Designing a minibinder for the bacterial UPF0102 protein COV76_07635

The target is the bacterial UPF0102 protein COV76_07635.

Target sequence: MTGSRSALGRRGEEAAARFLTRSGYRILERNVRVGRGEVDLIARQGGFICFVEVKSAPVGAAVPPEEHLSAGKRRQLVQLAARWLAARGLSEAPVRFDVAAVTLAEDQPPAVRLIPGAFDADGD

Starting binder sequence: DKIIEALKKLAEIVKEAKTITEKLDILEKFQKAKNKAYELIEENGESKDELDKVVAYFKFVMKQ

The predicted pose of the binder on its target:
């Protein structure tokens, strides 16, 4: 049971993947297990390997979806990225950490706001 | 079968890649074929053992 595998999480992740593709990203992997952790999307864009976290919220939520991304989760994503890269001999590749903020509505297409470089390798 | 042989060919091609861009181009193709292979194996009720080994080999040669 993971948020990325639920019906709601799957809808948000699919919307993000479609938006990334239209925005010039080339998706490498989706729902990636790295040890006991998971990365939502790994893609190529602008010479970077982008590790993308998808955050979803319903229309009208009090807090923008990306504000639910904790410092602990950011640090975890950095660690997972390092492991994924090392396993493939890509540790010297330029990397970036992006957030796809997805707003979900019942009667409208999902809205995606992409935040490239949302945090750096220090988790900030 | 044919998709596993295609994956093995991509592993040999990535051994010759000289740039990160070349490696990523090959990895992108490998990931697509890998996903399809797992889907077919699941549909047919076949063992994943050979596919798992090919995936591990690809990672190994990519790391070199």
């Amino acid at each position: 049971m993971t948020g990325s595998r639920s019906a709601l999480g799957r809808r948000g992740e699919e919307a993000a993947a479609r938006f990334l593709t239209r925005s010039g990203y080339r998706i490498l992997e989706r729902n990636v297990r790295v040890g006991r952790g998971e990365v939502d999307l790994i893609a190529r864009q602008g010479g970077f390997i982008c590790f993308v976290e998808v955050k979803s919220a319903p229309v009208g939520a009090a807090v923008p979806p990306e504000e639910h991304l904790s410092a602990g989760k950011r640090r975890q994503l950095v660690q997972l990225a390092a492991r994924w890269l090392a396993a493939r001999g890509l540790s010297e590749a330029p990397v970036r950490f992006d957030v796809a903020a997805v707003t979900l509505a019942e009667d409208q297409p999902p809205a995606v706001r992409l935040i490239p470089g949302a945090f750096d390798a220090d988790g900030d | 079968d044919k998709i596993i042989e295609a994956l093995k060919k991509l592993a040999e091609i990535v051994k010759e890649a000289k740039t990160i861009t070349e490696k990523l181009d090959i990895l992108e193709k490998f990931q697509k074929a890998k996903n399809k292979a797992y889907e077919l194996i699941e549909e047919n009720g076949e063992s994943k053992d050979e596919l798992d080994k090919v995936v591990a080999y690809f990672k190994f040669v990519m790391k070199q």

Every structure and binding outcome here comes from computation rather than measurement.

Q: The binder's L24 rests against the target's R44 and I49, while its E28 touches target R26 and L28 and forms salt bridges with R26 and R44. Should the L24T, E28Q mutant be considered a downgrade from the starting design?

A: Yes, a predicted downgrade, so the start remains the running best. The mutant cannot be placed reliably on the target. Threonine offers less nonpolar surface and glutamine has no charge, so either loss could be responsible.

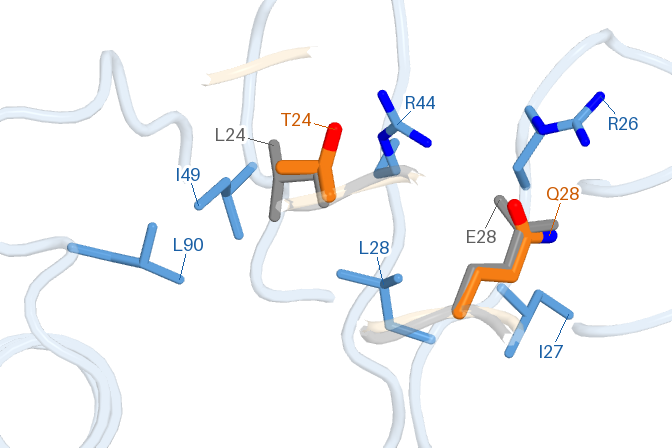
L24T and E28Q are laid onto the earlier pose near target R26, L28, R44 and I49, with old side chains gray, new ones orange and target residues blue. Only one of the repeated predictions is pictured each time, with dashes for its possible hydrogen bonds; the description keeps to bonds found in a majority of the models.

Q: The binder's K59, in helix 3, lies against the target's R88, positive beside positive. Does K59E make a weaker binder?

A: Not weaker, just about equivalent in the prediction, and it is not kept. E59 forms a salt bridge with target R88, but water may compete well enough for these charges that pairing them gains little.

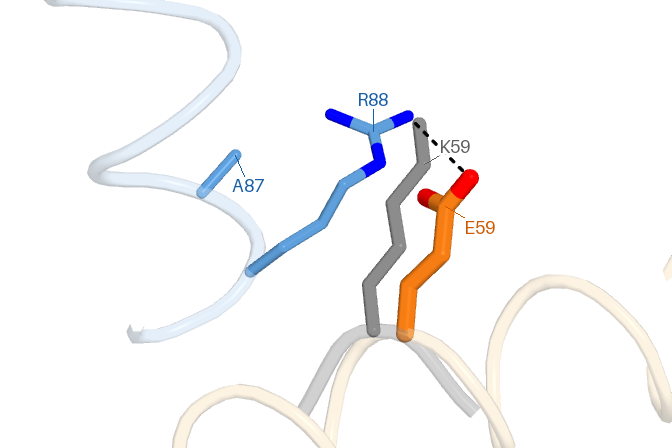
K59E is shown beside target A87 and R88.

Q: In helix 2, the binder's L27 meets the target's L28 and W84, and its E28 pairs with target R26 and R44. How do L27E and E28S together affect recognition?

A: Predicted recognition suffers greatly, and no dependable binding arrangement emerges. Placing a charge against nonpolar side chains and removing an acid from between arginines are both plausible causes.

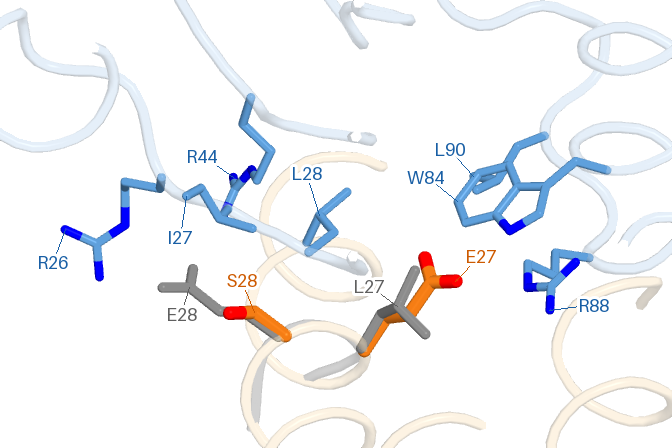
L27E and E28S are laid onto the earlier pose near target R26, L28, R44 and W84.

Q: The binder's T21 only grazes the target's R44, while its D25, a helical turn away, forms a salt bridge with that arginine. Is binding impaired by T21W with D25E?

A: Yes, predicted binding is severely impaired, and the new contacts are uncertain. Tryptophan may be too bulky here, or the longer glutamate may put its charge in a less useful place.

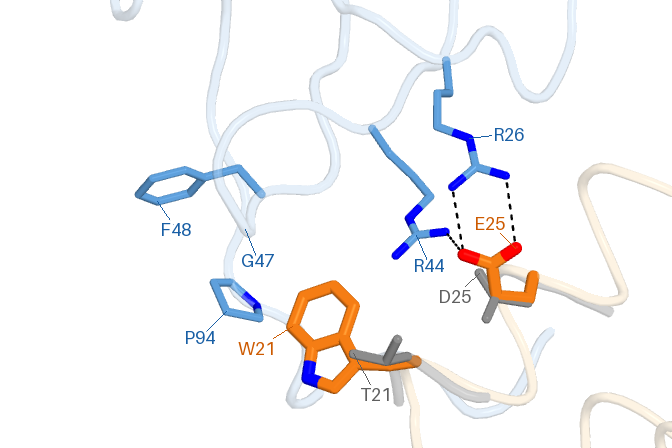
T21W and D25E are shown with target R26, R44, F48 and P94.

Q: T21D alone puts a small acid where the binder's threonine brushes target R44. Should we consider it a downgrade from the running best?

A: Yes, it is computed to be a downgrade and is set aside. An acid near an arginine looks attractive, but the mutant has no trustworthy placement, so contacts cannot explain the result.

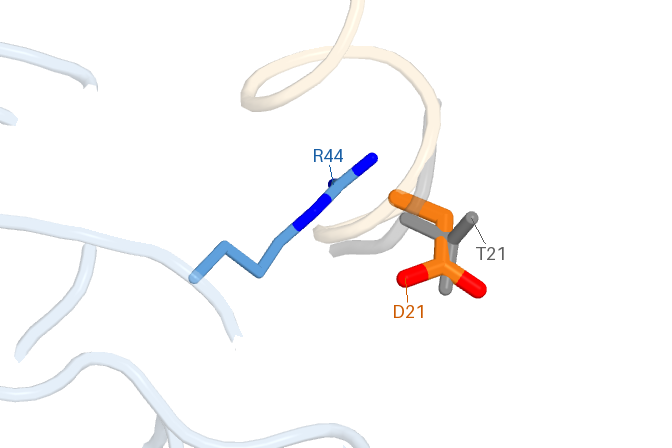
T21D is shown with target R44.

Q: The binder's I20, in helix 2, leans on the target's A93. Might I20Q make this a weaker binder?

A: Yes, a much weaker one is predicted, with no clear way of docking. The small methyl side chain of target A93 offers nothing to a polar amide, which suggests that this position needs a nonpolar residue.

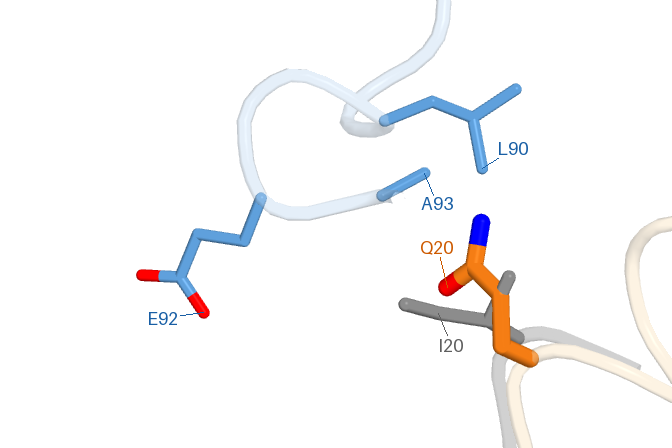
I20Q is laid onto the earlier pose near target L90, E92 and A93.

Q: The binder's L40, in helix 2, has no lasting contact with the target, and its K59 sits against target R88. What do L40Q and K59E do to recognition?

A: Predicted recognition improves, and both replacements enter the running best. E59 pairs with target R88, while Q40 stays out of the interface. Since K59E alone changes little, L40Q appears to matter, by itself or in combination, though the contacts do not show why.

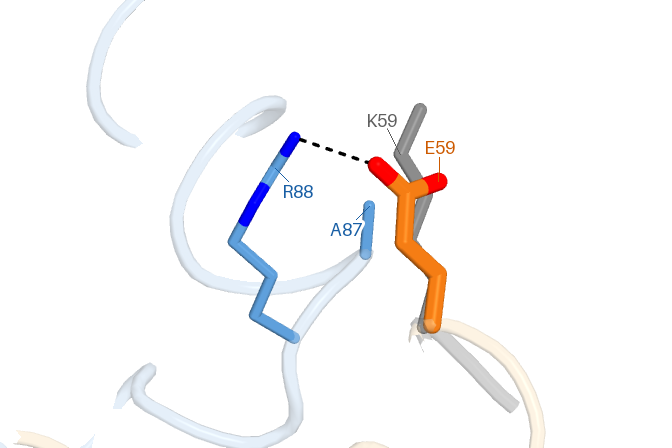
The K59E replacement is shown with target A87 and R88.

Q: The binder's I20 now touches target E92 and A93, and its E28 still bridges target R26 and R44. Is binding impaired by I20K with E28Y?

A: Yes, heavily so in the prediction, and the binder's position becomes uncertain. Lysine puts a charge at an apparently nonpolar site, and tyrosine cannot form salt bridges. Either or both could account for the drop.

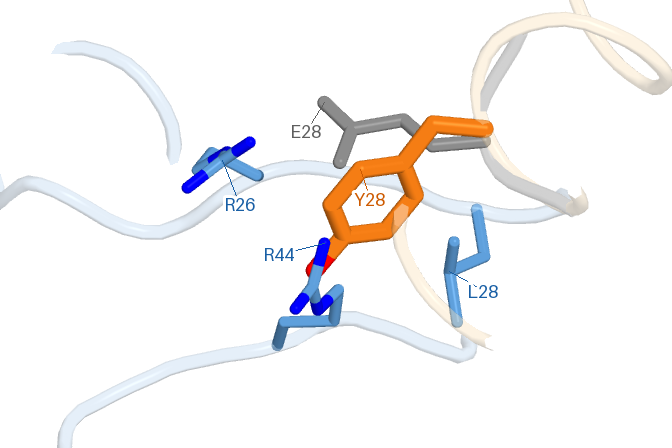
E28Y is laid onto the earlier pose near target R26, L28 and R44.

Q: The binder's L24 nestles among target R44, I49 and L90, its K34 pairs with target E29, and its E59 with target R88. Is the L24F, K34D, E59D mutant a downgrade?

A: Yes, a large predicted downgrade, with no reliable complex. Phenylalanine may crowd its site, D34 would face a like charge in target E29, and D59 has a shorter reach. This mutant cannot separate those effects.

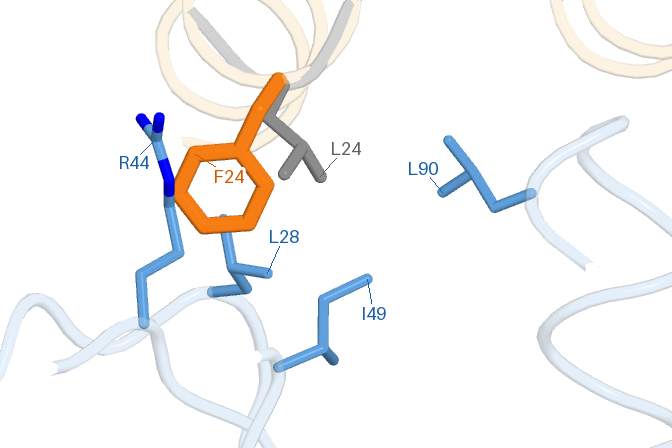
L24F is laid onto the earlier pose among target L28, R44, I49 and L90.

Q: The binder's Q31, in helix 2, lies against target L28 and E29, hydrogen bonding to E29 and to the backbone of L28. Does Q31N make the binder weaker?

A: Not weaker; it is predicted to be stronger, in fact, and Q31N is carried forward. N31 keeps the backbone hydrogen bond and still touches target E29, although the hydrogen bond to E29 goes, as does the contact between binder I20 and target E92. Perhaps the shorter amide gives up less freedom on binding, but the contacts alone do not explain the gain.

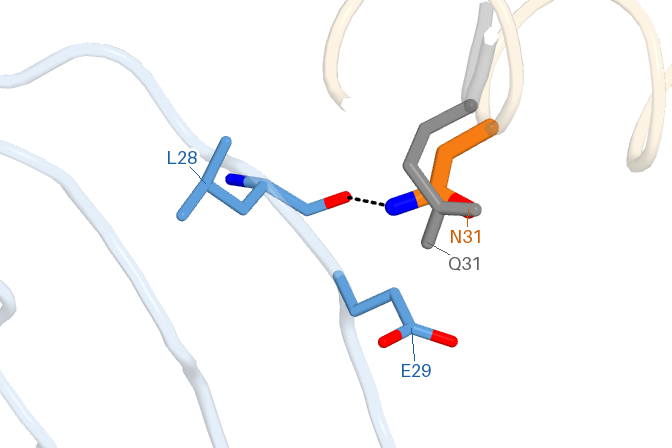
Q31N is shown beside target L28 and E29.

Q: L24F alone puts an aromatic ring where the binder's leucine meets target R44, I49 and L90. What is the effect on recognition?

A: Modelled recognition suffers badly, and the mutant finds no convincing fit. Being hydrophobic is evidently not enough here, and the larger, flat ring probably suits the space less well than branched leucine.

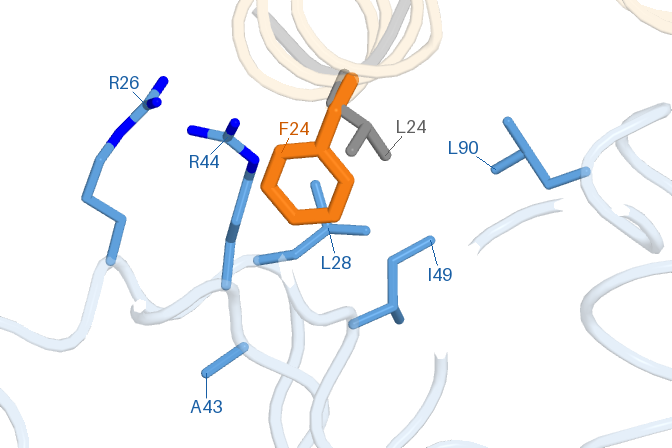
L24F is shown among target L28, R44, I49 and L90.

Q: The binder's T21 still just skims target R44, while its E39 in helix 2 and V54 in helix 3 make no consistent target contact. Is binding impaired by T21D, E39D and V54L together?

A: Not at all; predicted binding is enhanced, and all three join the running best. D21 gains a salt bridge and a backbone hydrogen bond with target R44, while D39 and L54 remain off the interface. Yet T21D alone fares worse in the starting design, so any benefit from it seems to depend on its companions or on the replacements kept earlier.

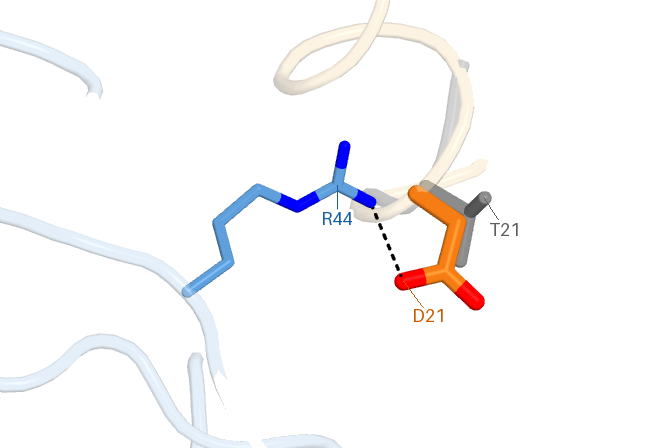
T21D is shown next to target R44.

Q: The binder's K2 and K8 lie in helix 1, and neither holds a contact with the target. Should K2P with K8R count as a downgrade?

A: No, the prediction is essentially a lateral move, and the running best stands. Neither new residue engages the target. Proline is often tolerated at the start of a helix and arginine keeps the charge, which may be why little changes.

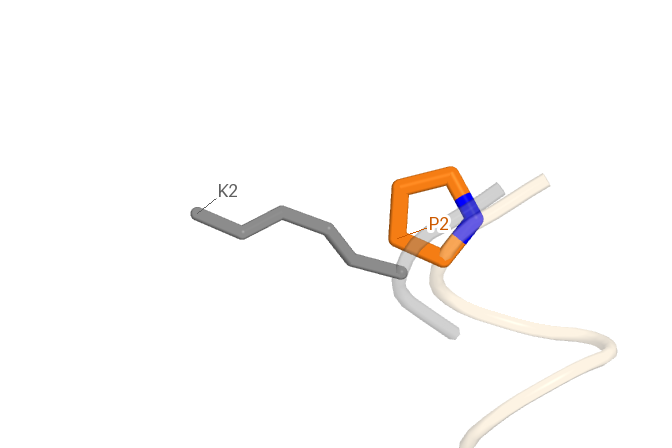
K2P is shown with no target residue near enough to draw.

Q: The binder's E28 bridges target R26 and R44, its E59 pairs with target R88, and its K63 lies along target A87, R88 and G89. Do E28D, E59G and K63A make a weaker binder?

A: Yes, it is expected to be far weaker. D28 keeps the salt bridge to target R26 but loses R44, G59 only brushes target A87, and A63 retains just target R88. Binder K34 also loses its bridge to target E29. Shorter side chains probably fail to span the interface, and glycine may loosen helix 3, but no single replacement can be blamed.

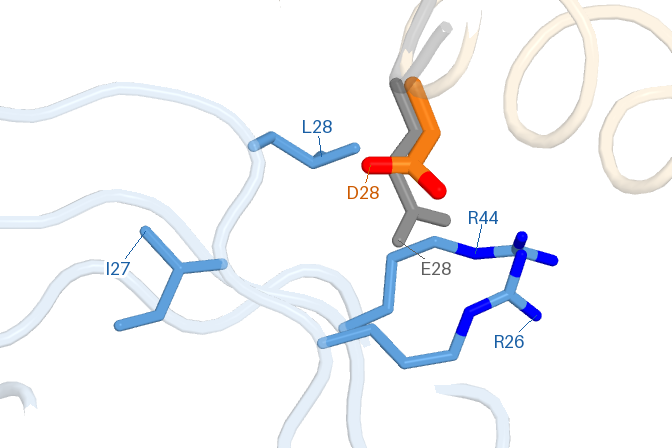
E28D is shown with target R26, L28 and R44.

Q: K63R keeps the positive charge where the binder's helix 3 meets target A87, R88 and G89. How does it affect recognition?

A: Predicted recognition looks essentially the same, so K63 stays. R63 hydrogen bonds to the backbone of target A87 and touches A87 and G89, but no longer rests on R88. The gain and loss may roughly cancel.

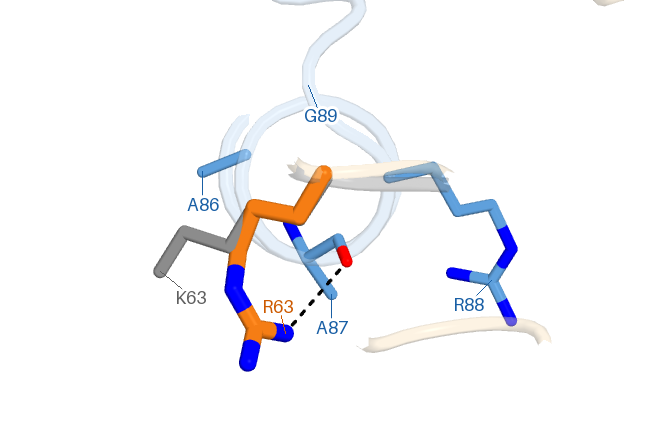
K63R is shown beside target A87, R88 and G89.

Q: The binder's D21 pairs with target R44, its L24 sits among target R44, I49 and L90, and its L27 rests on target W84. Is binding impaired by D21N, L24F and L27K?

A: Yes, computed binding is greatly impaired, and the pose is unresolved. L24F is damaging by itself and could suffice, although neutralising D21 and bringing a charge into a nonpolar contact may add to the cost.

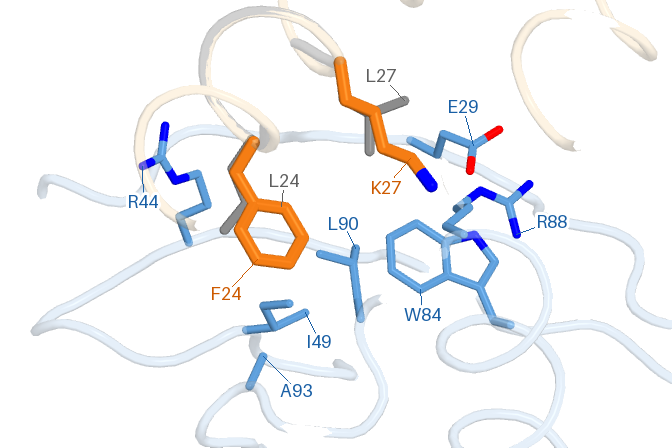
L24F and L27K are laid onto the earlier pose near target R44, I49, W84 and L90.

Q: The binder's I20 touches target L90 and A93, its E28 bridges target R26 and R44, and its N31 contacts target E29 and hydrogen bonds to the L28 backbone. Is the I20V, E28R, N31K mutant a downgrade?

A: Yes, a steep predicted downgrade, and the binder shifts. V20 touches target R44, L90 and A93, but R28 has no stable partner, K31 scarcely reaches target E29, and binder L24 loses its packing. New links from binder D21 to target R26, and from binder K23 to the backbone of target R88 and G89, do not compensate. Repulsion between R28 and the target's arginines is a likely contributor, though it is not tested alone.

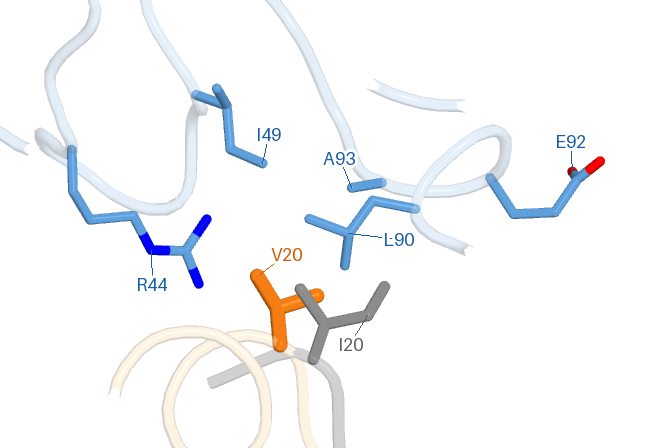
I20V is shown with target R44, L90 and A93.

Q: L24K places a long, charged side chain where the binder's leucine contacts target R44, I49 and L90. Does it make the binder weaker?

A: Yes, far weaker by prediction, with no credible docking. The lysine's charge would probably be partly buried against target I49 and L90, and close to the positive R44 as well.

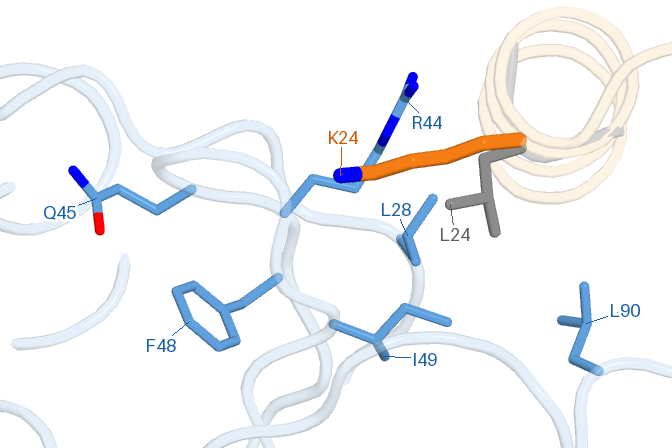
L24K is laid onto the earlier pose among target L28, R44, I49 and L90.

Q: In helix 3, the binder's D52 has no regular target partner, while its K63 runs along target A87, R88 and G89. What do D52E and K63R do to recognition?

A: Recognition is predicted to be about the same, and neither replacement is kept. E52 stays clear of the target, and R63 again hydrogen bonds to the backbone of target A87. Both replacements preserve charge, which may explain the tolerance.

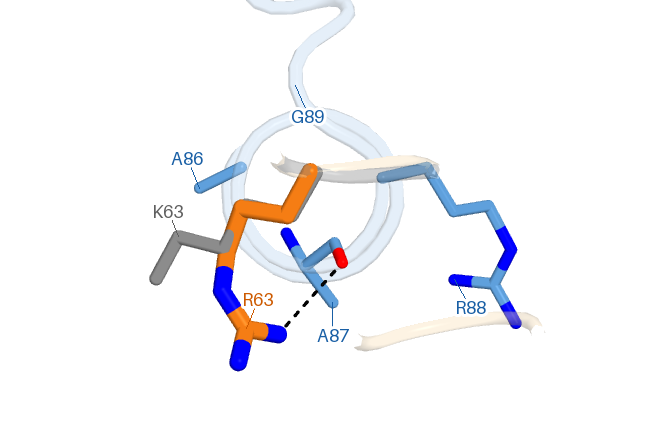
K63R is shown with target A86, A87, R88 and G89.

The best design overall carries T21D, Q31N, E39D, L40Q, V54L and K59E. It is predicted to bind far better than the start, and its interface is modelled with confidence.

Final binder sequence: DKIIEALKKLAEIVKEAKTIDEKLDILEKFNKAKNKAYDQIEENGESKDELDKLVAYFEFVMKQ

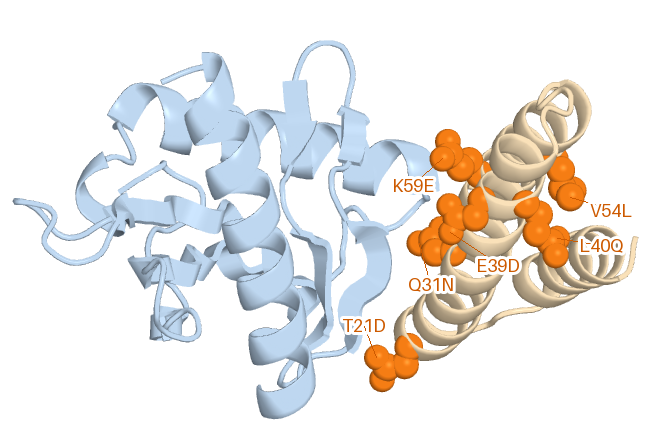
The whole final complex is shown with the target pale blue, the binder pale orange and the side chains that differ from the start as orange spheres.

The predictions favor a binder whose helix 2 presents a nonpolar strip, with I20 against target L90 and A93, L24 among target R44, I49 and L90, and L27 on target W84. The clearest evidence is at binder positions 20 and 24, where I20Q, L24F and L24K are each very costly alone. Position 27 is changed only alongside others, but both mutants with a charge there fare much worse.

Around that strip, the predictions favor complementary charges. The binder's D21, D25 and E28 gather around the target's R26 and R44, and its K34 pairs with target E29. Every mutant that replaces E28 does worse, although none isolates it, and the value of D21 seems to depend on the rest of the sequence. At binder position 31, asparagine is preferred to glutamine, keeping the hydrogen bond to the target's L28 backbone with a shorter side chain.

In helix 3, the binder's E59, M62 and K63 cover the target from A87 to L90, and the predictions are more permissive, accepting lysine or glutamate at 59 and lysine or arginine at 63. What they favor avoiding is polar or charged residues in the nonpolar strip, an aromatic ring at 24, and combinations that shorten, neutralise or reverse the acid at 28.